User: A phenylalanine at the very end of the target sequence forms part of the site this nanobody covers. The target is the PRC barrel domain of ribosome maturation factor RimM from Chlorobium phaeobacteroides.

Target: TGRAYLHELIGMKVLDGNRYEAGVISDILKMPAHEVYEVQANGRKILIPAVEEFVEEIDMAGRYMVVPRFDEF

Starting nanobody: EVKLVESGGGLVQPGGSLRLSCAASGFTDDIFMMGWYRQTPGKQRDLVADIFGGGATVYGDSVKGRFTISRDNTKNTVYLQMNSLKPEDTAVYYCARLDLSDDEYHLYWGQGTQVTVSS

This is the structural model for those sequences.
Amino acid sequence: TGRAYLHELIGMKVLDGNRYEAGVISDILKMPAHEVYEVQANGRKILIPAVEEFVEEIDMAGRYMVVPRFDEF
Amino acid sequence: EVKLVESGGGLVQPGGSLRLSCAASGFTDDIFMMGWYRQTPGKQRDLVADIFGGGATVYGDSVKGRFTISRDNTKNTVYLQMNSLKPEDTAVYYCARLDLSDDEYHLYWGQGTQVTVSS
């Protein structure tokens, strides 16, 4: 469910389409139409919309999510 | 000090096209997100399109395939190309920009531009 969900997402790995680590979730932003993940990637902050078009998989037990098109952000 | 100015709205017949522009001024940061939202009286602002810093786009379901958001090379202006317009697209269209200042994100809005699709 979404309960306590935000605390569990902070610190999760963000993997690219080859499943290499590309960044780490550092914040979650509320936008009018959807949430946006702030990702810390090699000293930069990147925003990724929390929508199925871009977030292919979230594995809470494994502490990662997969964003195949990460390089487009 | 910061400002978003929409332009390009107007009256057009069904099936027609319009191109909206949003000029941003006074911002000193990189663009994290800019986009277009629309609103009819008594309703919430609906997503039309967002474009993110790296070029990725998100569209509202009702406009996919008909509208295209784009950004100029300087990142200070975004456009909305609206094709195959329908009466249901009639609304005030607002430009939005997400800005990071002093470790806080701020969402800014323009004043809006009216689009009317009517025979």
């Amino acid at each position: 469910t979404g309960r306590a969900y935000l605390h569990e997402l902070i610190g999760m790995k963000v993997l690219d389409g080859n499943r290499y680590e590309a960044g780490v979730i550092s914040d979650i932003l509320k936008m009018p139409a959807h949430e946006v993940y702030e990702v810390q990637a090699n000293g930069r902050k990147i925003l990724i919309p929390a929508v199925e078009e871009f977030v292919e998989e979230i594995d809470m037990a494994g502490r990662y999510m997969v964003v195949p098109r990460f390089d487009e952000f | 000090e910061v400002k978003l100015v929409e332009s390009g709205g107007g009256l057009v017949q069904p099936g027609g096209s319009l191109r909206l522009s949003c000029a941003a001024s006074g911002f000193t940061d990189d663009i994290f997100m800019m986009g277009w939202y629309r609103q009819t009286p008594g309703k919430q602002r609906d997503l039309v399109a967002d474009i993110f810093g790296g070029g990725a786009t998100v569209y509202g379901d009702s406009v996919k395939g008909r509208f295209t958001i784009s950004r100029d090379n300087t990142k200070n202006t975004v456009y909305l190309q609206m094709n195959s317009l329908k009466p249901e697209d009639t609304a005030v269209y607002y430009c939005a920009r997400l800005d990071l200042s002093d470790d806080e994100y701020h969402l800014y809005w323009g004043q809006g531009t009216q689009v009317t699709v009517s025979s």

How do they meet?

Model: All structures here are predicted, and the binding outcomes are computed from them rather than measured. Numbering is sequential along each chain, with no antibody scheme.

In the binder's CDR2, Phe52 rests on that terminal target residue, Phe73, and on target Leu47 and Pro49. CDR1 meets target Met31, Lys45 and Leu47, CDR3 reaches target Leu29, Met31 and Glu38, and the framework lies against target Pro32 and Ala33.

User: What does D50E+T57S+L98D+L107T do in the first trial?

Model: It ranks about the same, so the starting design stays. Glu50 keeps the hydrogen bond to target His34, Ser57 remains peripheral, and Asp98 still meets target Met31. Thr107 gives up leucine's packing against target Met31 and Pro32, with no evident net cost.

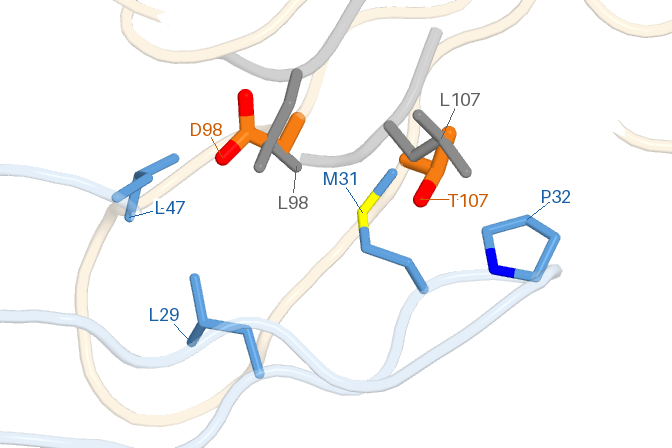
L98D+L107T near target Leu29, Met31, Pro32 and Leu47, with old side chains gray, new ones orange and target residues blue. In every panel, a dashed line is a polar contact in that particular model; the discussion ignores those that don't recur across predictions.

User: What about A56P?

Model: It is predicted to bind better and becomes the best design so far. Like alanine, this CDR2 proline sits against target Phe54, Glu72 and Phe73, but it lacks an amide hydrogen and loses the backbone hydrogen bond to Glu72. The contacts do not explain the gain.

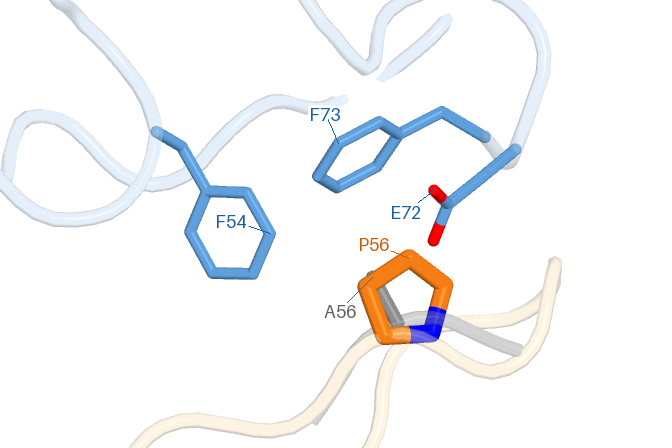
A56P beside target Phe54, Glu72 and Phe73.

User: How does F32K+M33Y+D50T+P56M fare?

Model: It ranks about level and is not kept. Lys32 loses contact with target Lys45, and Thr50 drops the hydrogen bond to target His34. The larger Tyr33 and Met56 add target Val36 and Arg69 respectively, which may offset those losses.

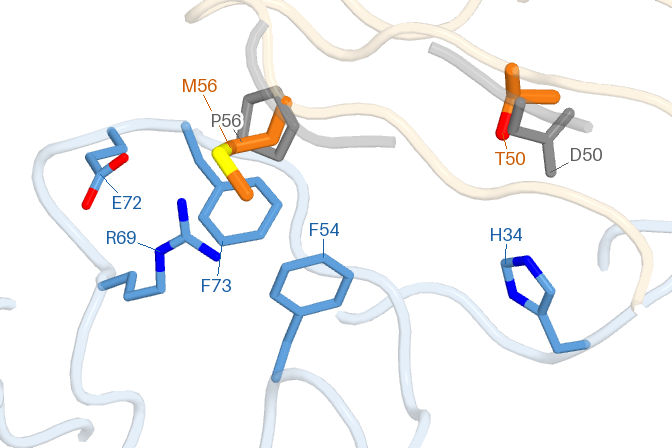
P56M+D50T with target His34, Phe54, Arg69, Glu72 and Phe73.

User: And L98Y+E104P, both in CDR3?

Model: The pair ranks better and is carried forward. Leu98 lies against target Met31 alone, whereas Tyr98 spans target Leu29, Lys30 and Met31 and hydrogen bonds to the Lys30 backbone. Binder position 104 has no stable contact before or after, though proline could stiffen the loop. Either mutation could be responsible.

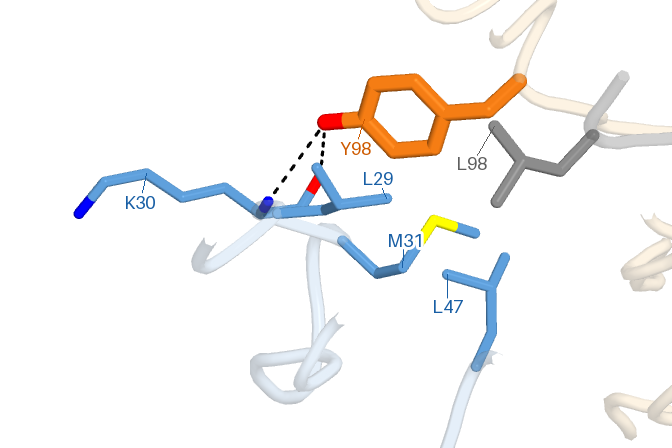
L98Y with target Leu29, Lys30, Met31 and Leu47.

User: What happens with F32Y+M33V in CDR1?

Model: It is predicted to bind worse and is dropped. Met33 reaches target Met31, Val36 and Leu47, but the shorter valine misses Val36. Tyr32 only grazes target Leu47, while Phe32 has no lasting contact at this stage. Reduced hydrophobic coverage is a plausible cause, though neither mutation is isolated.

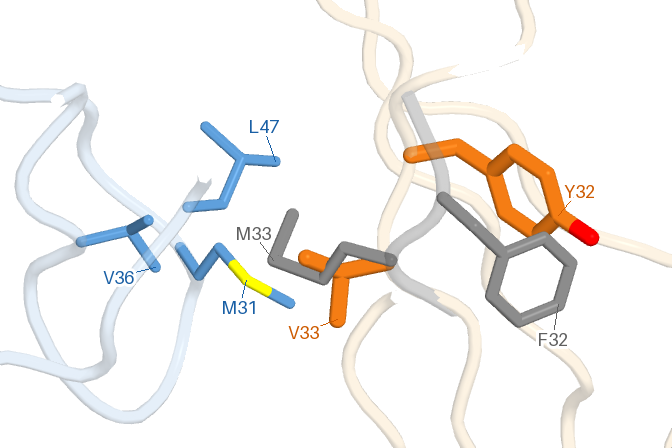
M33V+F32Y near target Met31, Val36 and Leu47.

User: What about F52L+G54H+A96V+L107T?

Model: This ranks far worse and is discarded. Leu52 holds target Leu47 and Pro49 but loses the phenyl ring's contacts with target Val36 and Phe73. His54 merely brushes target Glu72, while Val96 and Thr107 lose touch with target Met31. The missing ring may matter, but four mutations share this result.

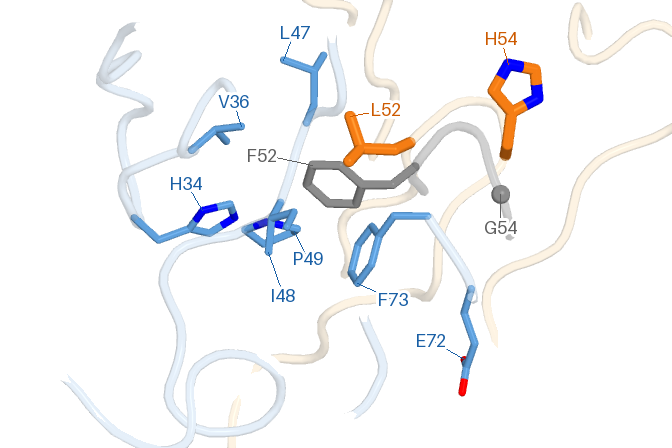
F52L+G54H with target residues including Val36, Leu47, Pro49, Glu72 and Phe73.

User: How does I31Y+P56G+T57A+Y98L compare?

Model: Predicted binding is about unchanged, and the best design so far stands. Tyr31 leaves target Lys45 and Leu47, but binder Phe32 takes over there. Gly56 trades packing for a backbone hydrogen bond to target Glu72, Ala57 stays marginal, and Leu98 retains only target Met31. The new contacts may compensate for the lost ones.

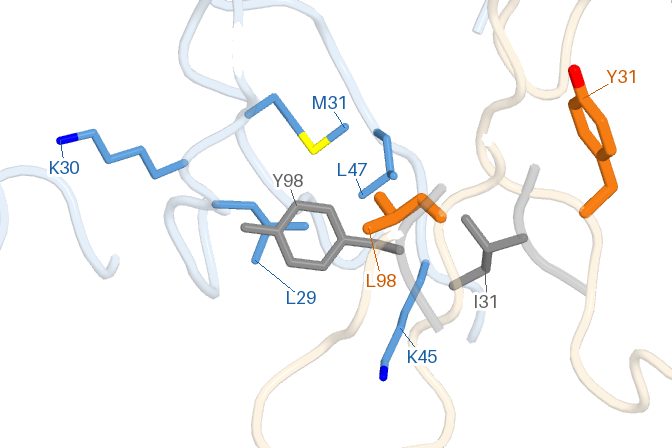
Y98L+I31Y with target Leu29, Lys30, Met31, Lys45 and Leu47.

User: And F52I alone?

Model: It is predicted to bind far worse, so Phe52 stays. Isoleucine still meets target Leu47, Pro49 and Phe73 but loses target Val36, and binder Ile31 parts from target Lys45. Both side chains are hydrophobic, so the likely issue is shape: a flat ring may fill this patch as a short, branched chain cannot.

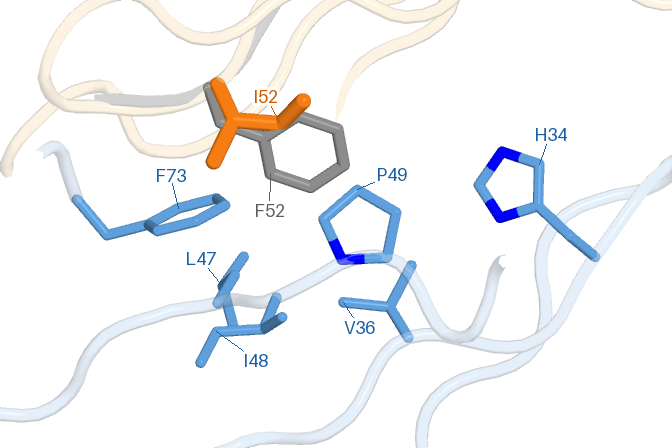
F52I among target His34, Val36, Leu47, Ile48, Pro49 and Phe73.

User: What does P56V+Y98L give?

Model: It ranks worse and is set aside. Val56 touches the same three target residues as proline. Leu98 loses the hydrogen bond to target Lys30 and only skims that surface. Since Y98L also appears in an earlier neutral combination, it cannot simply take the blame.

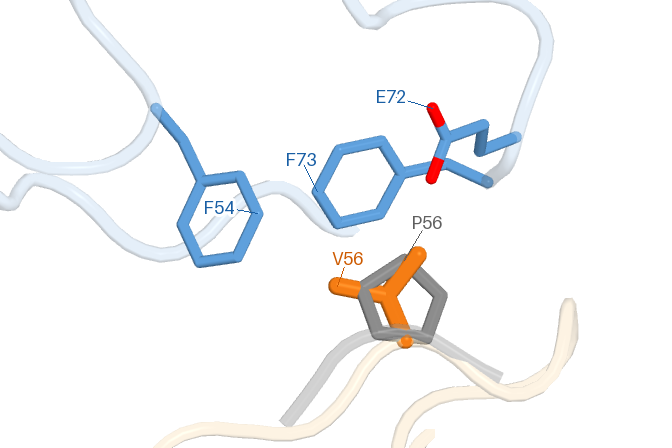
P56V against target Phe54, Glu72 and Phe73.

User: What about I31F+F32Y+G53S+V58L?

Model: This set is predicted to bind better, and all four mutations join the best design so far. Leu58 extends valine's contact with target Pro49 to target His34 and Val51. Tyr32 takes over target Lys45 and Leu47 as Phe31 disengages, and Ser53 edges toward target Glu72 and Phe73. Binder framework residues Tyr37 and Leu47 also engage target His34. Fuller enclosure of that histidine may help, though no single mutation can be credited.

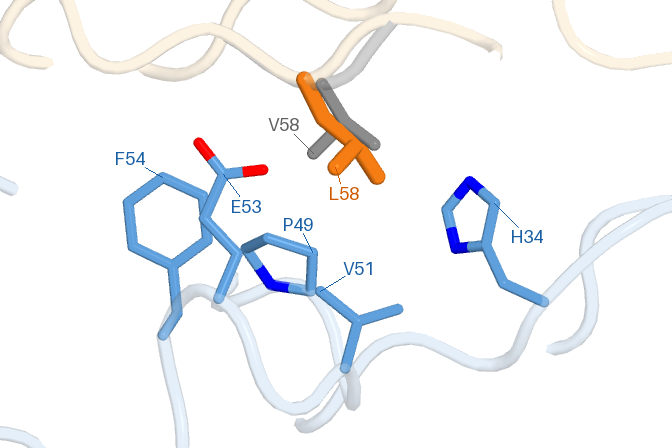
V58L with target His34, Pro49, Val51, Glu53 and Phe54.

User: How does M33W+F52Y+A96S+Y98H do?

Model: It ranks far worse and is not adopted. Trp33 loses target Val36, Tyr52 loses target Leu47, and Ser96 loses a faint touch on target Met31. His98 abandons the target stretch from Leu29 to Met31 for target Leu47. Hydrophobic packing seems to suffer in several places at once.

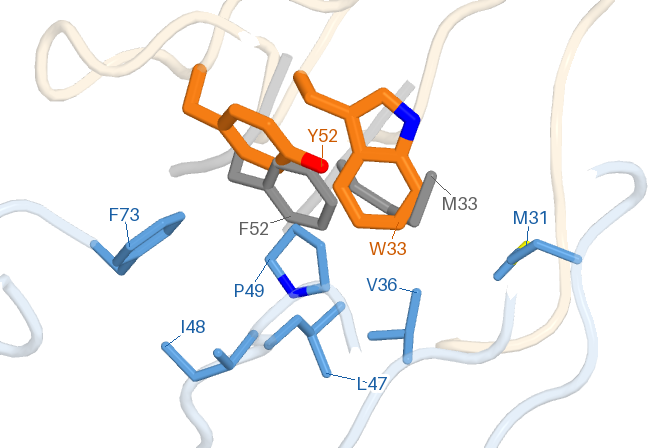
F52Y+M33W near target Met31, Val36, Leu47, Ile48, Pro49 and Phe73.

User: And Y32H+S53F+G54Y+Y105I?

Model: Predicted binding is far worse, so none is kept. Ile105 still lies against target Leu29 and Glu38 but cannot form tyrosine's hydrogen bonds to target Glu38 and Lys45. His32 and Tyr54 gain hydrogen bonds to the target backbone, at Leu47 and Glu72 respectively, while Phe53 hardly engages. Lost polar contacts or added bulk in the CDR2 turn could be responsible.

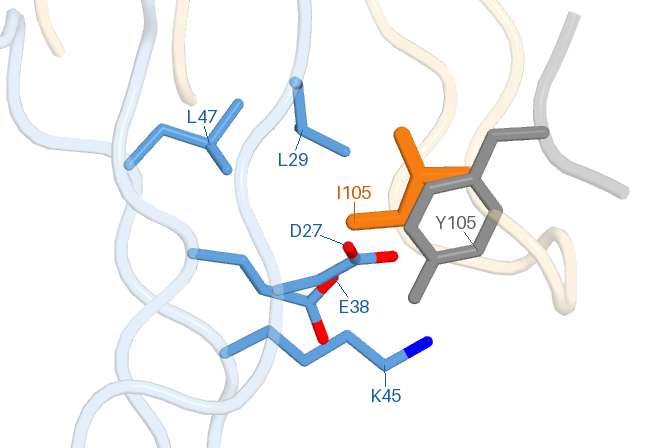
Y105I with target Asp27, Leu29, Glu38, Lys45 and Leu47.

User: What does the reversion P56A do?

Model: It ranks about the same, and Pro56 remains. Alanine covers target Phe54, Glu72 and Phe73 and restores the backbone hydrogen bond to Glu72, with binder Gly55 adding another. Proline's earlier advantage may therefore depend on the surrounding sequence.

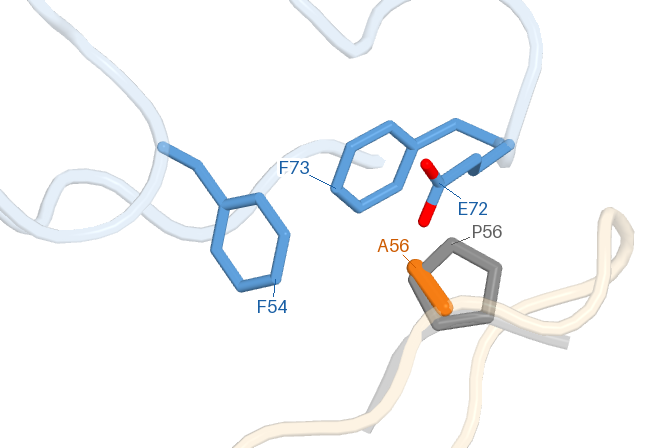
P56A beside target Phe54, Glu72 and Phe73.

User: What about Y98A?

Model: It is predicted to bind about as well, and Tyr98 stays. Alanine gives up the packing along target Leu29 to Met31 and the hydrogen bond to target Lys30. Binder Leu100 picks up target Lys45, perhaps in compensation. A residue with extensive contacts can thus be dispensable.

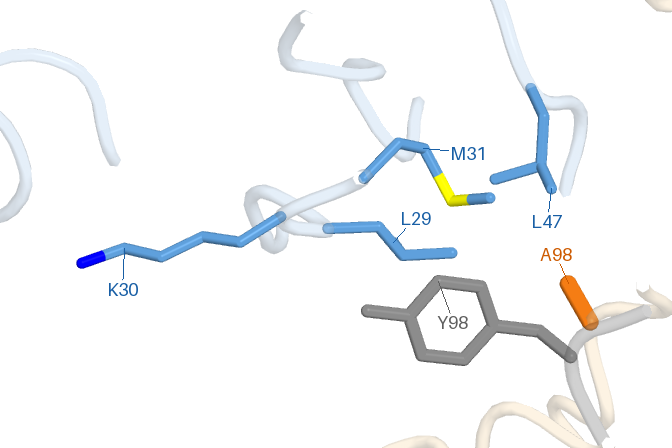
Y98A near target Leu29, Lys30, Met31 and Leu47.

User: And S53D?

Model: The ranking hardly moves, so Ser53 is retained. Both side chains only brush target Glu72 and Phe73, which suggests that this position is too peripheral for the added charge to matter.

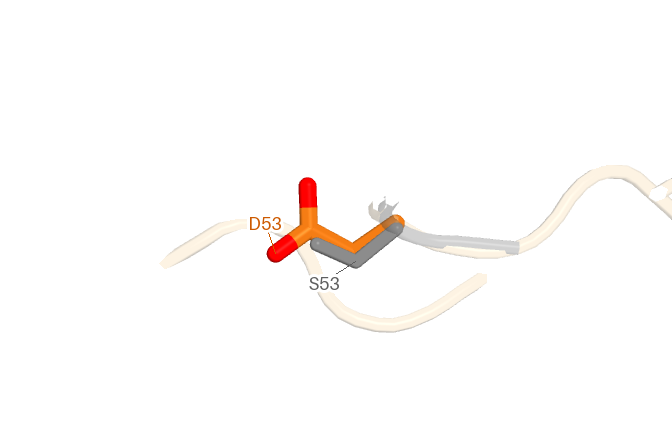
S53D, with no target residue near enough to be drawn.

User: How does P56E fare?

Model: It ranks worse and is rejected. Glutamate keeps proline's packing partners and adds a salt bridge to target Arg69 and a backbone hydrogen bond to target Glu72. However, it also puts negative charge beside Glu72, and that repulsion may outweigh the gains. Binder Tyr37 loses its hydrogen bond to target His34 as well.

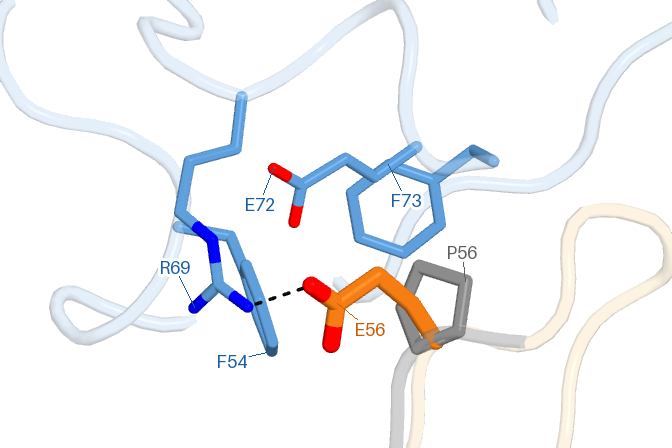
P56E with target Phe54, Arg69, Glu72 and Phe73.

User: What happens with Y32M+F52Y+P56M+Y98Q?

Model: It is predicted to bind far worse and is dropped. Met32 shifts from target Lys45 to Ile46, Met56 adds target Arg69, and Gln98 loses target Lys30 and Met31. Tyr52 keeps phenylalanine's partners, so the contacts do not readily explain so large a fall. Its hydroxyl may suit the nonpolar patch poorly, but F52Y is never tried alone.

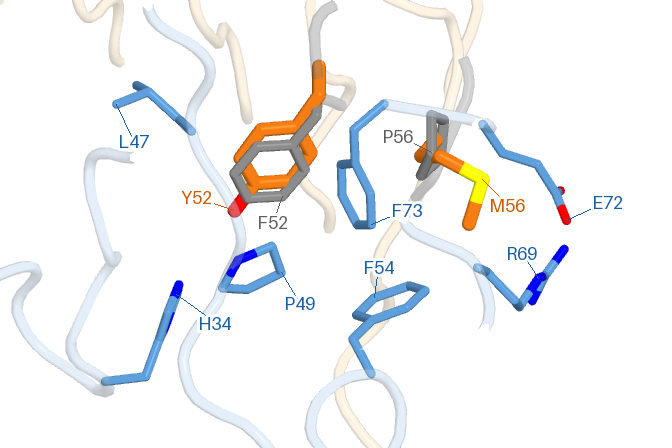
F52Y+P56M with target residues including Leu47, Pro49, Phe54, Arg69 and Phe73.

User: What about Y32F+Y98W?

Model: The pair ranks about level and is not carried forward. Phe32 covers target Lys45 and Leu47 as tyrosine does, suggesting that the hydroxyl is optional. Trp98 loses target Lys30 but keeps target Leu29 and Met31 and adds target Leu47.

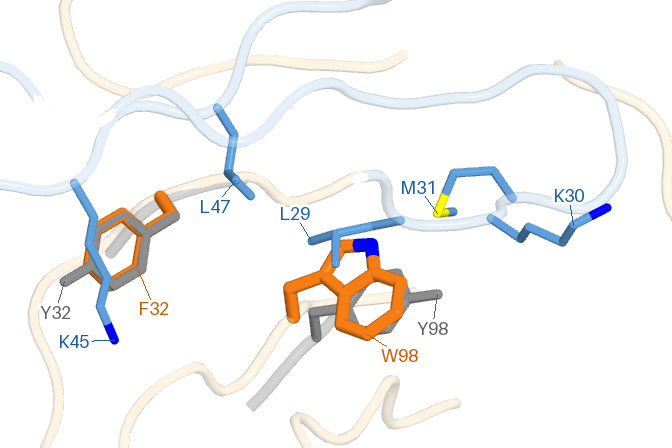
Y98W+Y32F near target Leu29, Lys30, Met31, Lys45 and Leu47.

User: And Y98M?

Model: Predicted binding is about the same, leaving Tyr98 in place. Methionine lies against target Leu29, Met31 and Leu47 without the hydrogen bond to target Lys30. Binder Tyr105 also loses its hydrogen bonds to target Glu38 and Lys45, so their loss alone probably does not explain the trial containing Y105I.

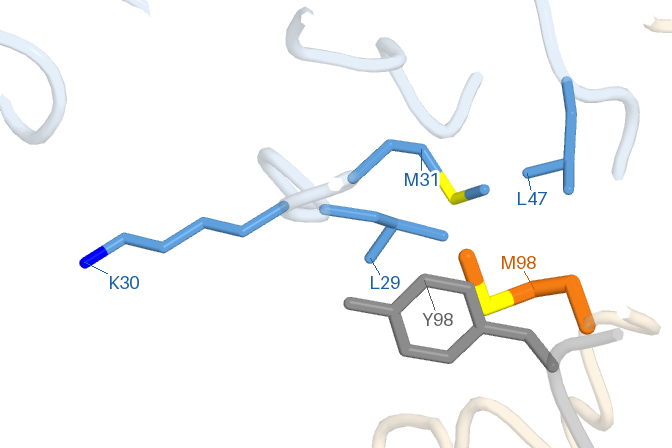
Y98M with target Leu29, Lys30, Met31 and Leu47.

User: Which design comes out best overall?

Model: The one carrying I31F+F32Y+G53S+A56P+V58L+L98Y+E104P. It ranks far better than the start, and its interface is predicted with confidence.

Final nanobody: EVKLVESGGGLVQPGGSLRLSCAASGFTDDFYMMGWYRQTPGKQRDLVADIFSGGPTLYGDSVKGRFTISRDNTKNTVYLQMNSLKPEDTAVYYCARYDLSDDPYHLYWGQGTQVTVSS

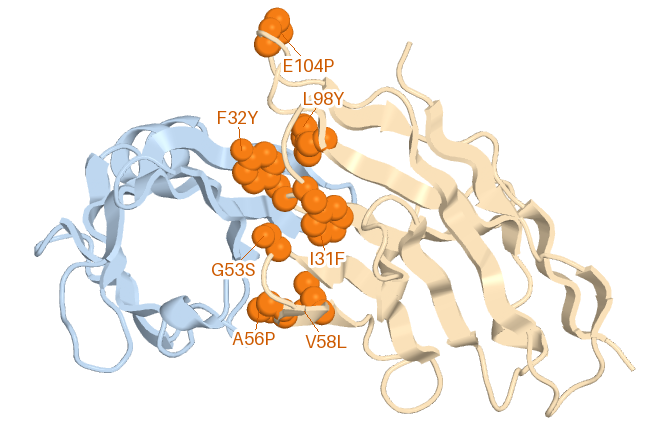
The whole final complex, with the target pale blue, the binder pale orange and side chains that differ from the start as orange spheres.

User: What does this target want from a binder?

Model: Most clearly, the predictions favor phenylalanine at binder position 52, against target Leu47, Pro49 and Phe73. Isoleucine alone ranks far worse, as does every combination with leucine or tyrosine there.

With less certainty, because the mutations come in groups, they favor Met33 reaching target Met31 and Val36, Leu58 over target His34, Pro49 and Val51, and Tyr105 beside target Leu29 and Glu38. Tyrosine or phenylalanine serves at binder position 32. Binder Tyr37 and Asp50 supply hydrogen bonds to target His34, though neither bond appears essential.

Binder position 56 suits proline or alanine, while position 98 accepts side chains from alanine to tryptophan. The predictions argue against replacing Phe52, against an acidic side chain at binder position 56 next to target Glu72 and, more tentatively, against shortening Met33 or putting a bulky residue in place of binder Gly54.